# Fitting a minibinder to a FidL-like membrane protein

How do you cover a hydrophobic surface without stranding the polar groups in it? The FidL-like membrane protein from Enterobacterales poses this problem with strands that mix leucine and phenylalanine with tyrosine hydroxyls and charged lysines. The structures and binding outcomes described here are a model's predictions, not measurements.

Target sequence: MKKPIVYMLTLVAVFFIGNTAMHDSEIKDDSPFSCTARYTTQMNDVQISAIIRFIFNNGDGIATLDGSMIDGPGPQKTVSRKVLFKYQRENTSYFLTTTNAITQLDDDSNTDELKKNIPDFYLMKDGTINFGIYPLKQKSYLFTTRKIPFFYCKT

Starting binder, 88 residues: DNVYVEDLEKAIITYSRYGDDLVILVRSKHSPDYLVIVLHQNDDDPNLWNVSVLLRKGGKEKLYLGDFNSLEDALKFIKEPIEKFINQ

A model of the two together, with the target as the first chain:
Amino acid sequence: MKKPIVYMLTLVAVFFIGNTAMHDSEIKDDSPFSCTARYTTQMNDVQISAIIRFIFNNGDGIATLDGSMIDGPGPQKTVSRKVLFKYQRENTSYFLTTTNAITQLDDDSNTDELKKNIPDFYLMKDGTINFGIYPLKQKSYLFTTRKIPFFYCKT
Amino acid sequence: DNVYVEDLEKAIITYSRYGDDLVILVRSKHSPDYLVIVLHQNDDDPNLWNVSVLLRKGGKEKLYLGDFNSLEDALKFIKEPIEKFINQ
């Protein structure tokens, strides 16, 4: 079933972006929210597979990163990090700054190796990250950065 | 999760499955522009498809939302934005 969706992409409903037929979403909801995203990255011989959880509540937030890292033929390492942060919001733009970064007891990863693949926001105090955060239908969120990629965060 | 990639002349299209949702990322090969489409089958009405389209172009992002009564109609809707983006 998953592969037939690729075939169906050849079908058309044309005007929406050009004529703004879809509703242009203006985001004004400032309610607290939380969501979970799955994230996998592979750079050469390093693979990181993690679950990222976010909680945003009135200017304060928590993010957790729980998963694993495999560096080539080496052993799998557990990644378990918790970040407390403050954020400021301008419409869909969120500016996050880490106030406390905690390596949890189960974590046996190497921070220097993680820094090569994971933003400082998740690893150290005063790390920053900027997201575009777009509420979607069914209480899910699309998180974007200035570059790529985004991630899809579900409640 | 399954990932499928189409490597085209001017763009790369990635199809990713997230539970019951399909996320389609269309990246330009020559710029940081991209198009992200999320197709979500409604939790309460399995014939209803919620479509979200995020366009990032020239450093600006714009989100479009729409609902369709079938996956076929949702796919028809997203086809032209993808083709238009790829051919820019």

At the start, the binder's strands lie against target Y134, L136, L142, F150 and Y152, while its helix meets the target's N-terminal region. Each round makes substitutions in the running best, and they carry forward only if the variant ranks higher.

## Strand 6 and its surroundings

Round 1 makes E61Y and D67W, both on binder strand 6, and the calculation disfavors the pair. E61 hydrogen-bonds to target Y134 and T144, and D67 forms a salt bridge with target K137. With bulky aromatics replacing both acids, the binder cannot be placed reliably. Losing those polar pairings is a plausible cause.

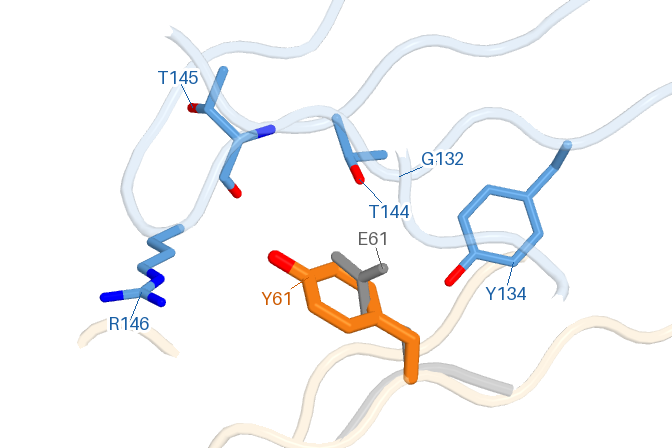
E61Y beside target Y134 and T144, overlaid on the earlier pose, with the old side chain gray, the new one orange and target residues blue. In every panel, a dashed line is a polar contact in that particular model; only those that persist from model to model count as bonds in the text.

Round 2 combines R27A on strand 3 with L65G on strand 6, and the calculation has no real preference, so neither stays. R27 rests against target I148, while L65 touches target S25 and K137 and shares a backbone hydrogen bond with target H23. The trimmed variant's placement is uncertain, leaving the tie unexplained.

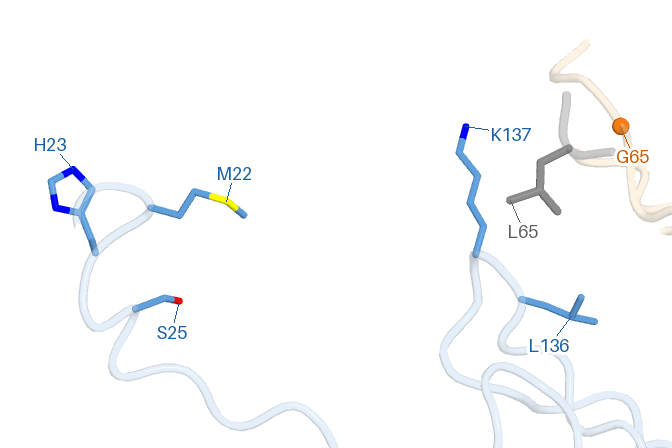
L65G near target H23, S25 and K137.

In round 3, K62R on strand 6 and E80D in the helix are disfavored. K62 makes a salt bridge with target D24, whereas E80 has no consistent partner. Both substitutions preserve charge, yet no dependable binding geometry emerges, and the contacts do not say why.

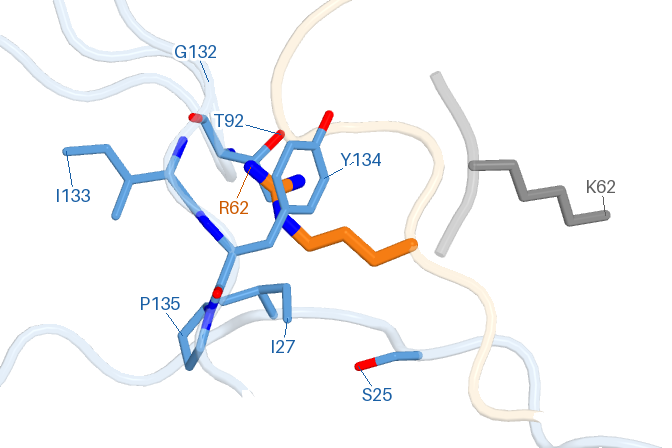
K62R overlaid on the earlier pose, near target S25, I27 and Y134.

Round 4 tries G66Y on strand 6, which is favored and joins the running best. The glycine grazes target M22, and the tyrosine only brushes target N19 and A21. However, the binder shifts, bringing its Y18 against target R38 and its R27 against target P149. The benefit may be indirect, since tyrosine generally suits a strand better than flexible glycine does.

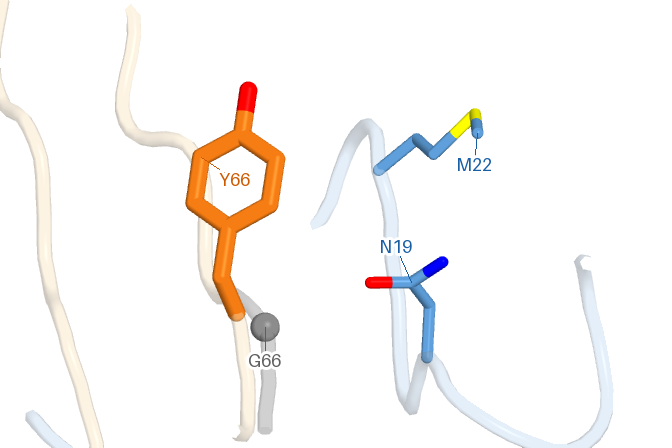
G66Y with target N19 and M22.

## Across the face of the sheet

Round 5 brings D43Y in a loop and S52W on strand 5, and is strongly disfavored. D43 lies against target Q138 and S52 against target L136, but the variant finds no convincing fit. Tryptophan may be too large for the serine's space, though the loop substitution could also be responsible.

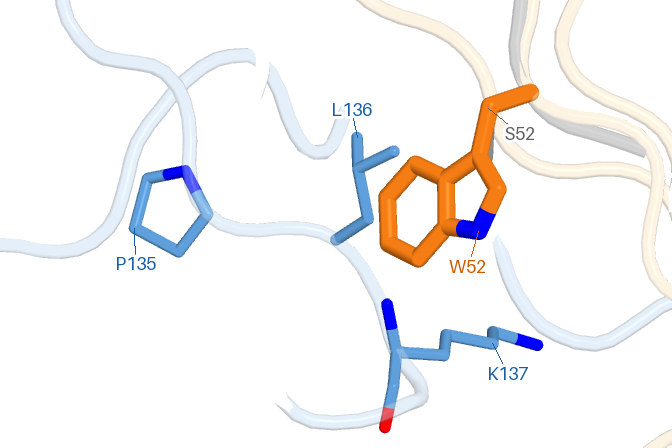
S52W overlaid on the earlier pose, beside target P135, L136 and K137.

R27V on strand 3 and K62L on strand 6 make up round 6, which the calculation disfavors. The pose moves, and valine gives up the arginine's contact with target P149, perhaps for lack of reach. Binder position 62 has no lasting contact before or after.

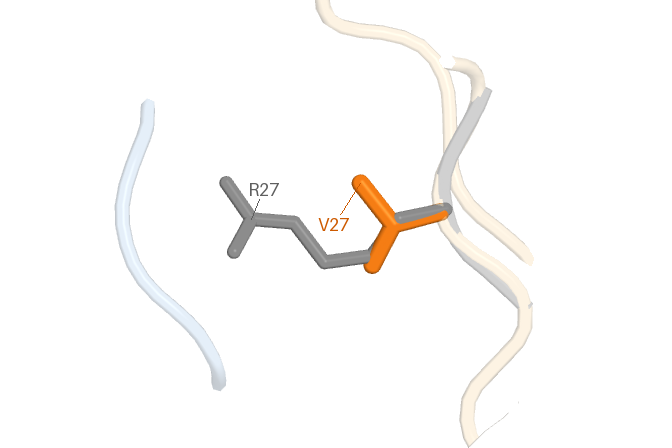
R27V, with the old binder overlaid on the new pose.

Round 7 puts E61L and L63F on strand 6, and the result is heavily disfavored. Leucine cannot reproduce the hydrogen bonds from E61 to target Y134 and T144, and phenylalanine adds bulk where L63 nestles against target Y134 and L136. Either could explain why the variant has no reliable placement.

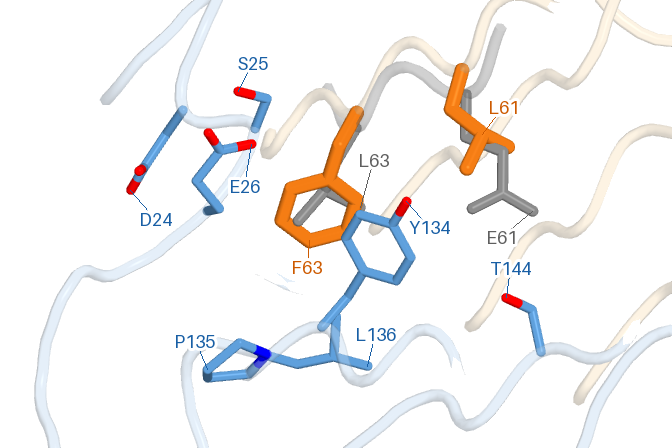
E61L and L63F overlaid on the earlier pose, near target Y134, L136 and T144.

Round 8, with R56K on strand 5 and K62S on strand 6, is disfavored. R56 leans on target R146 despite their shared positive charge. In the shifted pose, lysine only skims target T145 and R146, and position 62 remains unengaged. The arginine's packing may outweigh its repulsion.

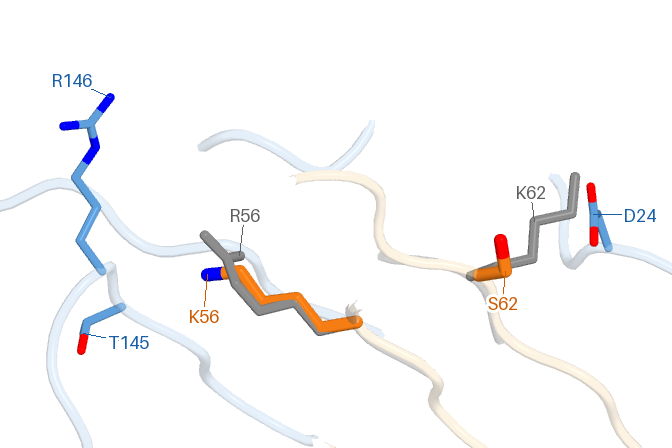
R56K and K62S near target D24, T145 and R146, with the old binder overlaid on the new pose.

Round 9 tests V38Y on strand 4, and the calculation strongly disfavors it. Valine sits among target L136, L142 and Y152, in the middle of the hydrophobic patch. With tyrosine there, the complex becomes uncertain, suggesting too little room for a large ring with a polar tip.

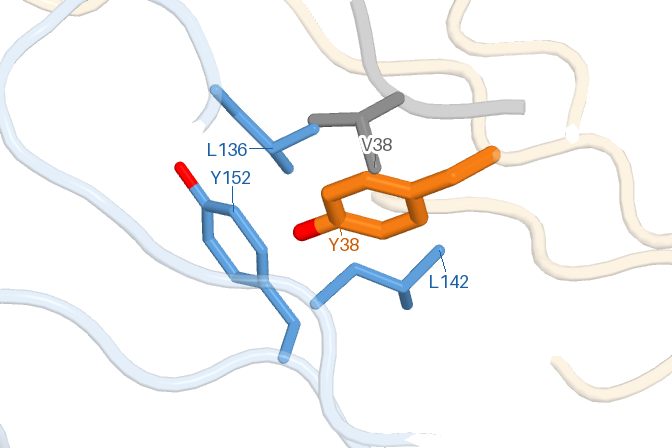
V38Y among target L136, L142 and Y152.

## Around target residues 134 to 140

Round 10 pairs H40Q on strand 4 with P81A in the helix. The pair is strongly favored, and both carry forward. Histidine simply rests against target Q138. Glutamine keeps that contact and hydrogen-bonds to target S140, Y152 and the backbone of K137, as suits a flexible amide that both donates and accepts.

As the pose adjusts, binder Y18 gains a hydrogen bond to the backbone of target T36 and contacts with target A37 and K154. Contacts with target P149 and the salt bridge from binder D67 disappear. Neither proline nor alanine at position 81 holds a contact here, but removing proline may steady the helix, so the credit cannot be divided.

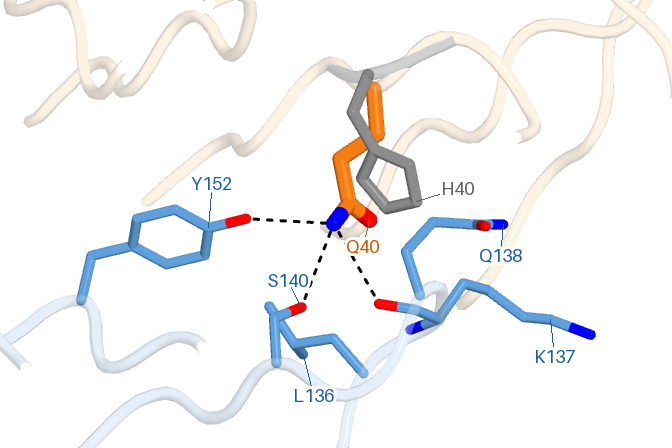
H40Q with target K137, Q138, S140 and Y152, the old binder overlaid on the new pose.

In round 11, the calculation disfavors L63F with Y66F, both on strand 6. F63 keeps the leucine's partners, target Y134 and L136, and adds target M22. Neither ring at position 66 has a regular partner. The binder shifts, however, and its Y18 loses all it gained in round 10.

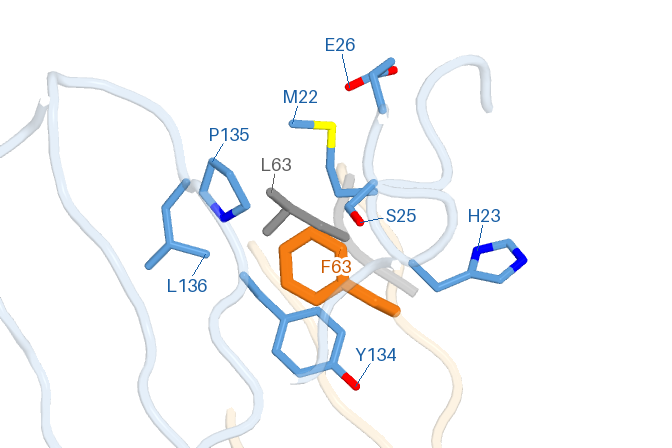
L63F near target M22, Y134 and L136.

Round 12 makes L63F alone, and it is strongly disfavored. The ring still meets target Y134 and L136, but binder Y18 suffers the same losses. Extra bulk here apparently displaces the binder at a cost to distant contacts. Why the penalty is smaller alongside Y66F is unclear.

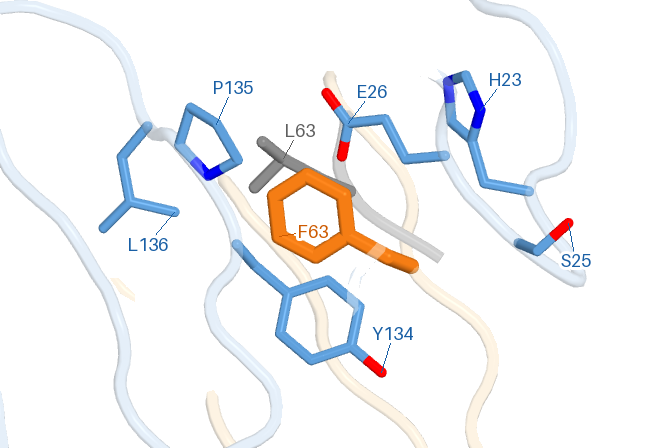
L63F beside target Y134, P135 and L136.

Round 13 introduces V23I on strand 3 and N50Y on strand 5, a favored pair that enters the running best. Isoleucine keeps the valine's contacts with target F150 and Y152. Tyrosine stays against target K137 and trades the asparagine's hydrogen bond to target Q138 for packing. In the adjusted pose, Q138 loses its packing with binder Q40 but gains a hydrogen bond to the backbone of binder Q41. Either larger side chain may fill the interface better.

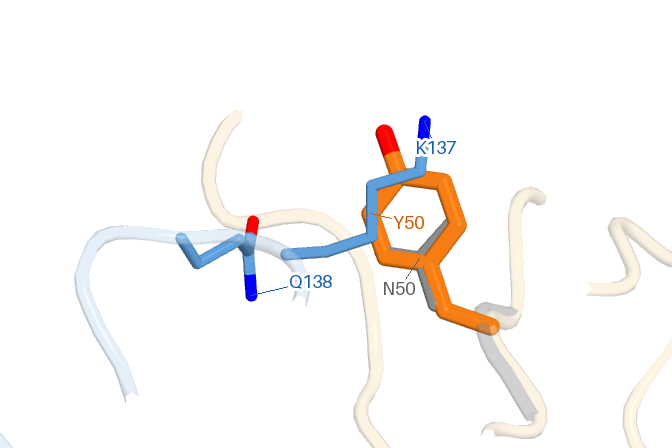
N50Y beside target K137 and Q138, with the old binder overlaid on the new pose.

## The helix and the charged rim

Round 14 reverses two helix charges with K79E and E80K, and is disfavored by the calculation. K79 lies against target M8 and E80 against target L11, and neither replacement maintains a contact. Since both partners are nonpolar, lost packing may matter more than charge pairing.

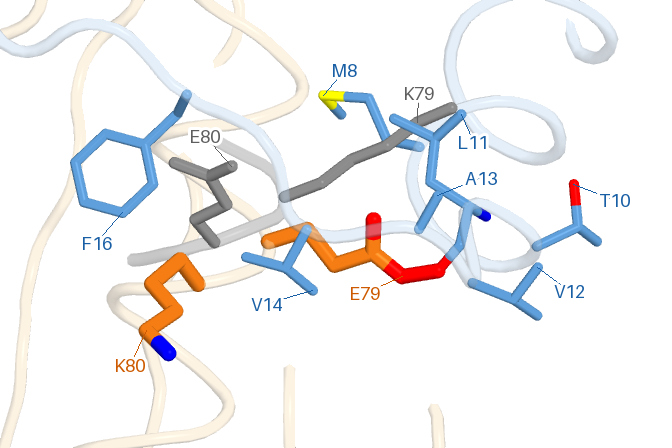
K79E and E80K near target M8, L11 and F16.

D67L on strand 6 and E83K in the helix follow in round 15 and are disfavored. The acids' glancing contacts with target K137 and L11, respectively, vanish as the pose shifts, while binder L65 gains contact with K137. Added positive charge may be unwelcome near this lysine-bearing site, but the contacts offer little explanation.

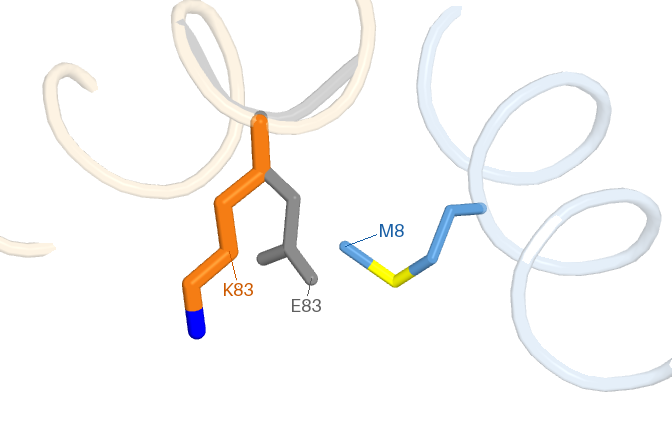
E83K near target M8, with the old binder overlaid on the new pose.

Round 16 joins N42D in a loop with E80K in the helix. The pair is neither favored nor disfavored, and is not kept. Either residue at position 42 brushes target Q138, while position 80 again loses target L11 as the binder moves. That tolerance points toward K79E as the liability in round 14, without proving it.

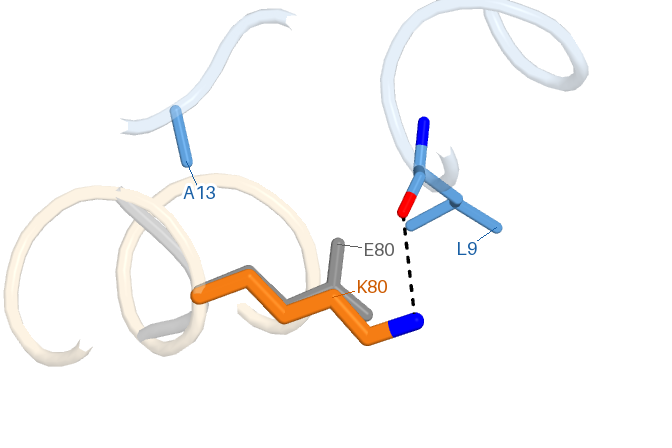
E80K near target L9 and A13, with the old binder overlaid on the new pose.

Round 17 tries K62R alone on strand 6, and the calculation is essentially indifferent, so lysine stays. It has no persistent partner, and arginine merely grazes target H23 in a shifted pose. This hints that E80D contributed to the loss in round 3, although K62 had a salt bridge in that earlier design.

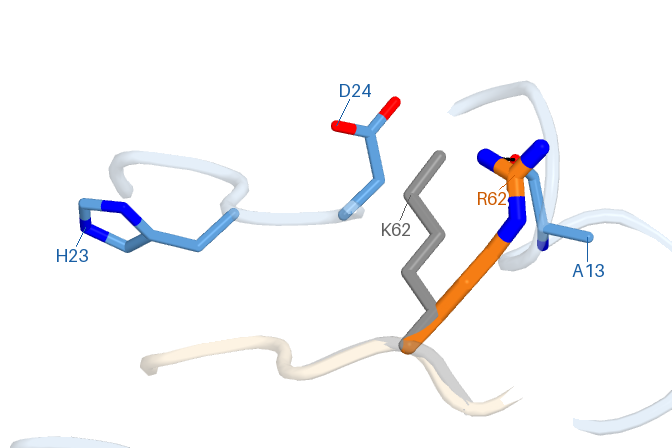
K62R near target H23 and D24, with the old binder overlaid on the new pose.

## The whole interface

The overall best carries V23I, H40Q, N50Y, G66Y and P81A. The calculation strongly favors it over the start and predicts its interface with confidence.

Final binder: DNVYVEDLEKAIITYSRYGDDLIILVRSKHSPDYLVIVLQQNDDDPNLWYVSVLLRKGGKEKLYLYDFNSLEDALKFIKEAIEKFINQ

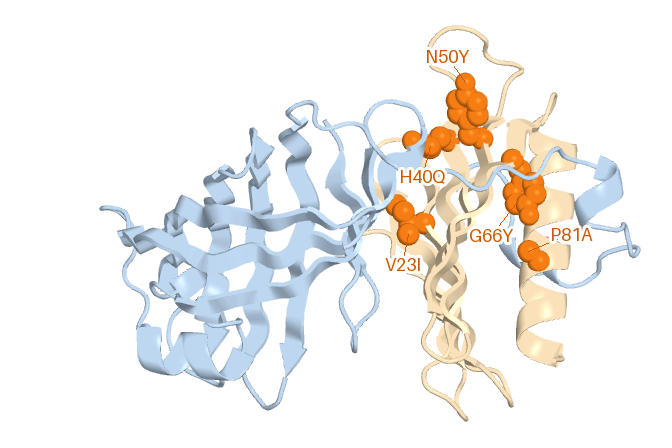
The final complex, with the target pale blue, the binder pale orange and side chains that differ from the start as orange spheres.

The predictions favor a center of modestly sized hydrophobic side chains: binder I23, L25, V36, V38, L54 and L63 cover target Y134, L136, L142, F150 and Y152. Around them, polar groups find specific partners. The binder's Q40 amide reaches target K137, S140 and Y152, its E61 acid meets target Y134 and T144, and its D21 acid pairs with target Y152 and K154.

At the edges, the preferred binder has tyrosines at positions 18, 50 and 66. Its helix sets K79 against target M8 and an alanine at position 81 against target F16.

The predictions argue against aromatic bulk at binder positions 38 and 63. More tentatively, because these substitutions came in pairs, they also discourage enlarging S52, replacing the acid at E61 or reversing the charge of K79.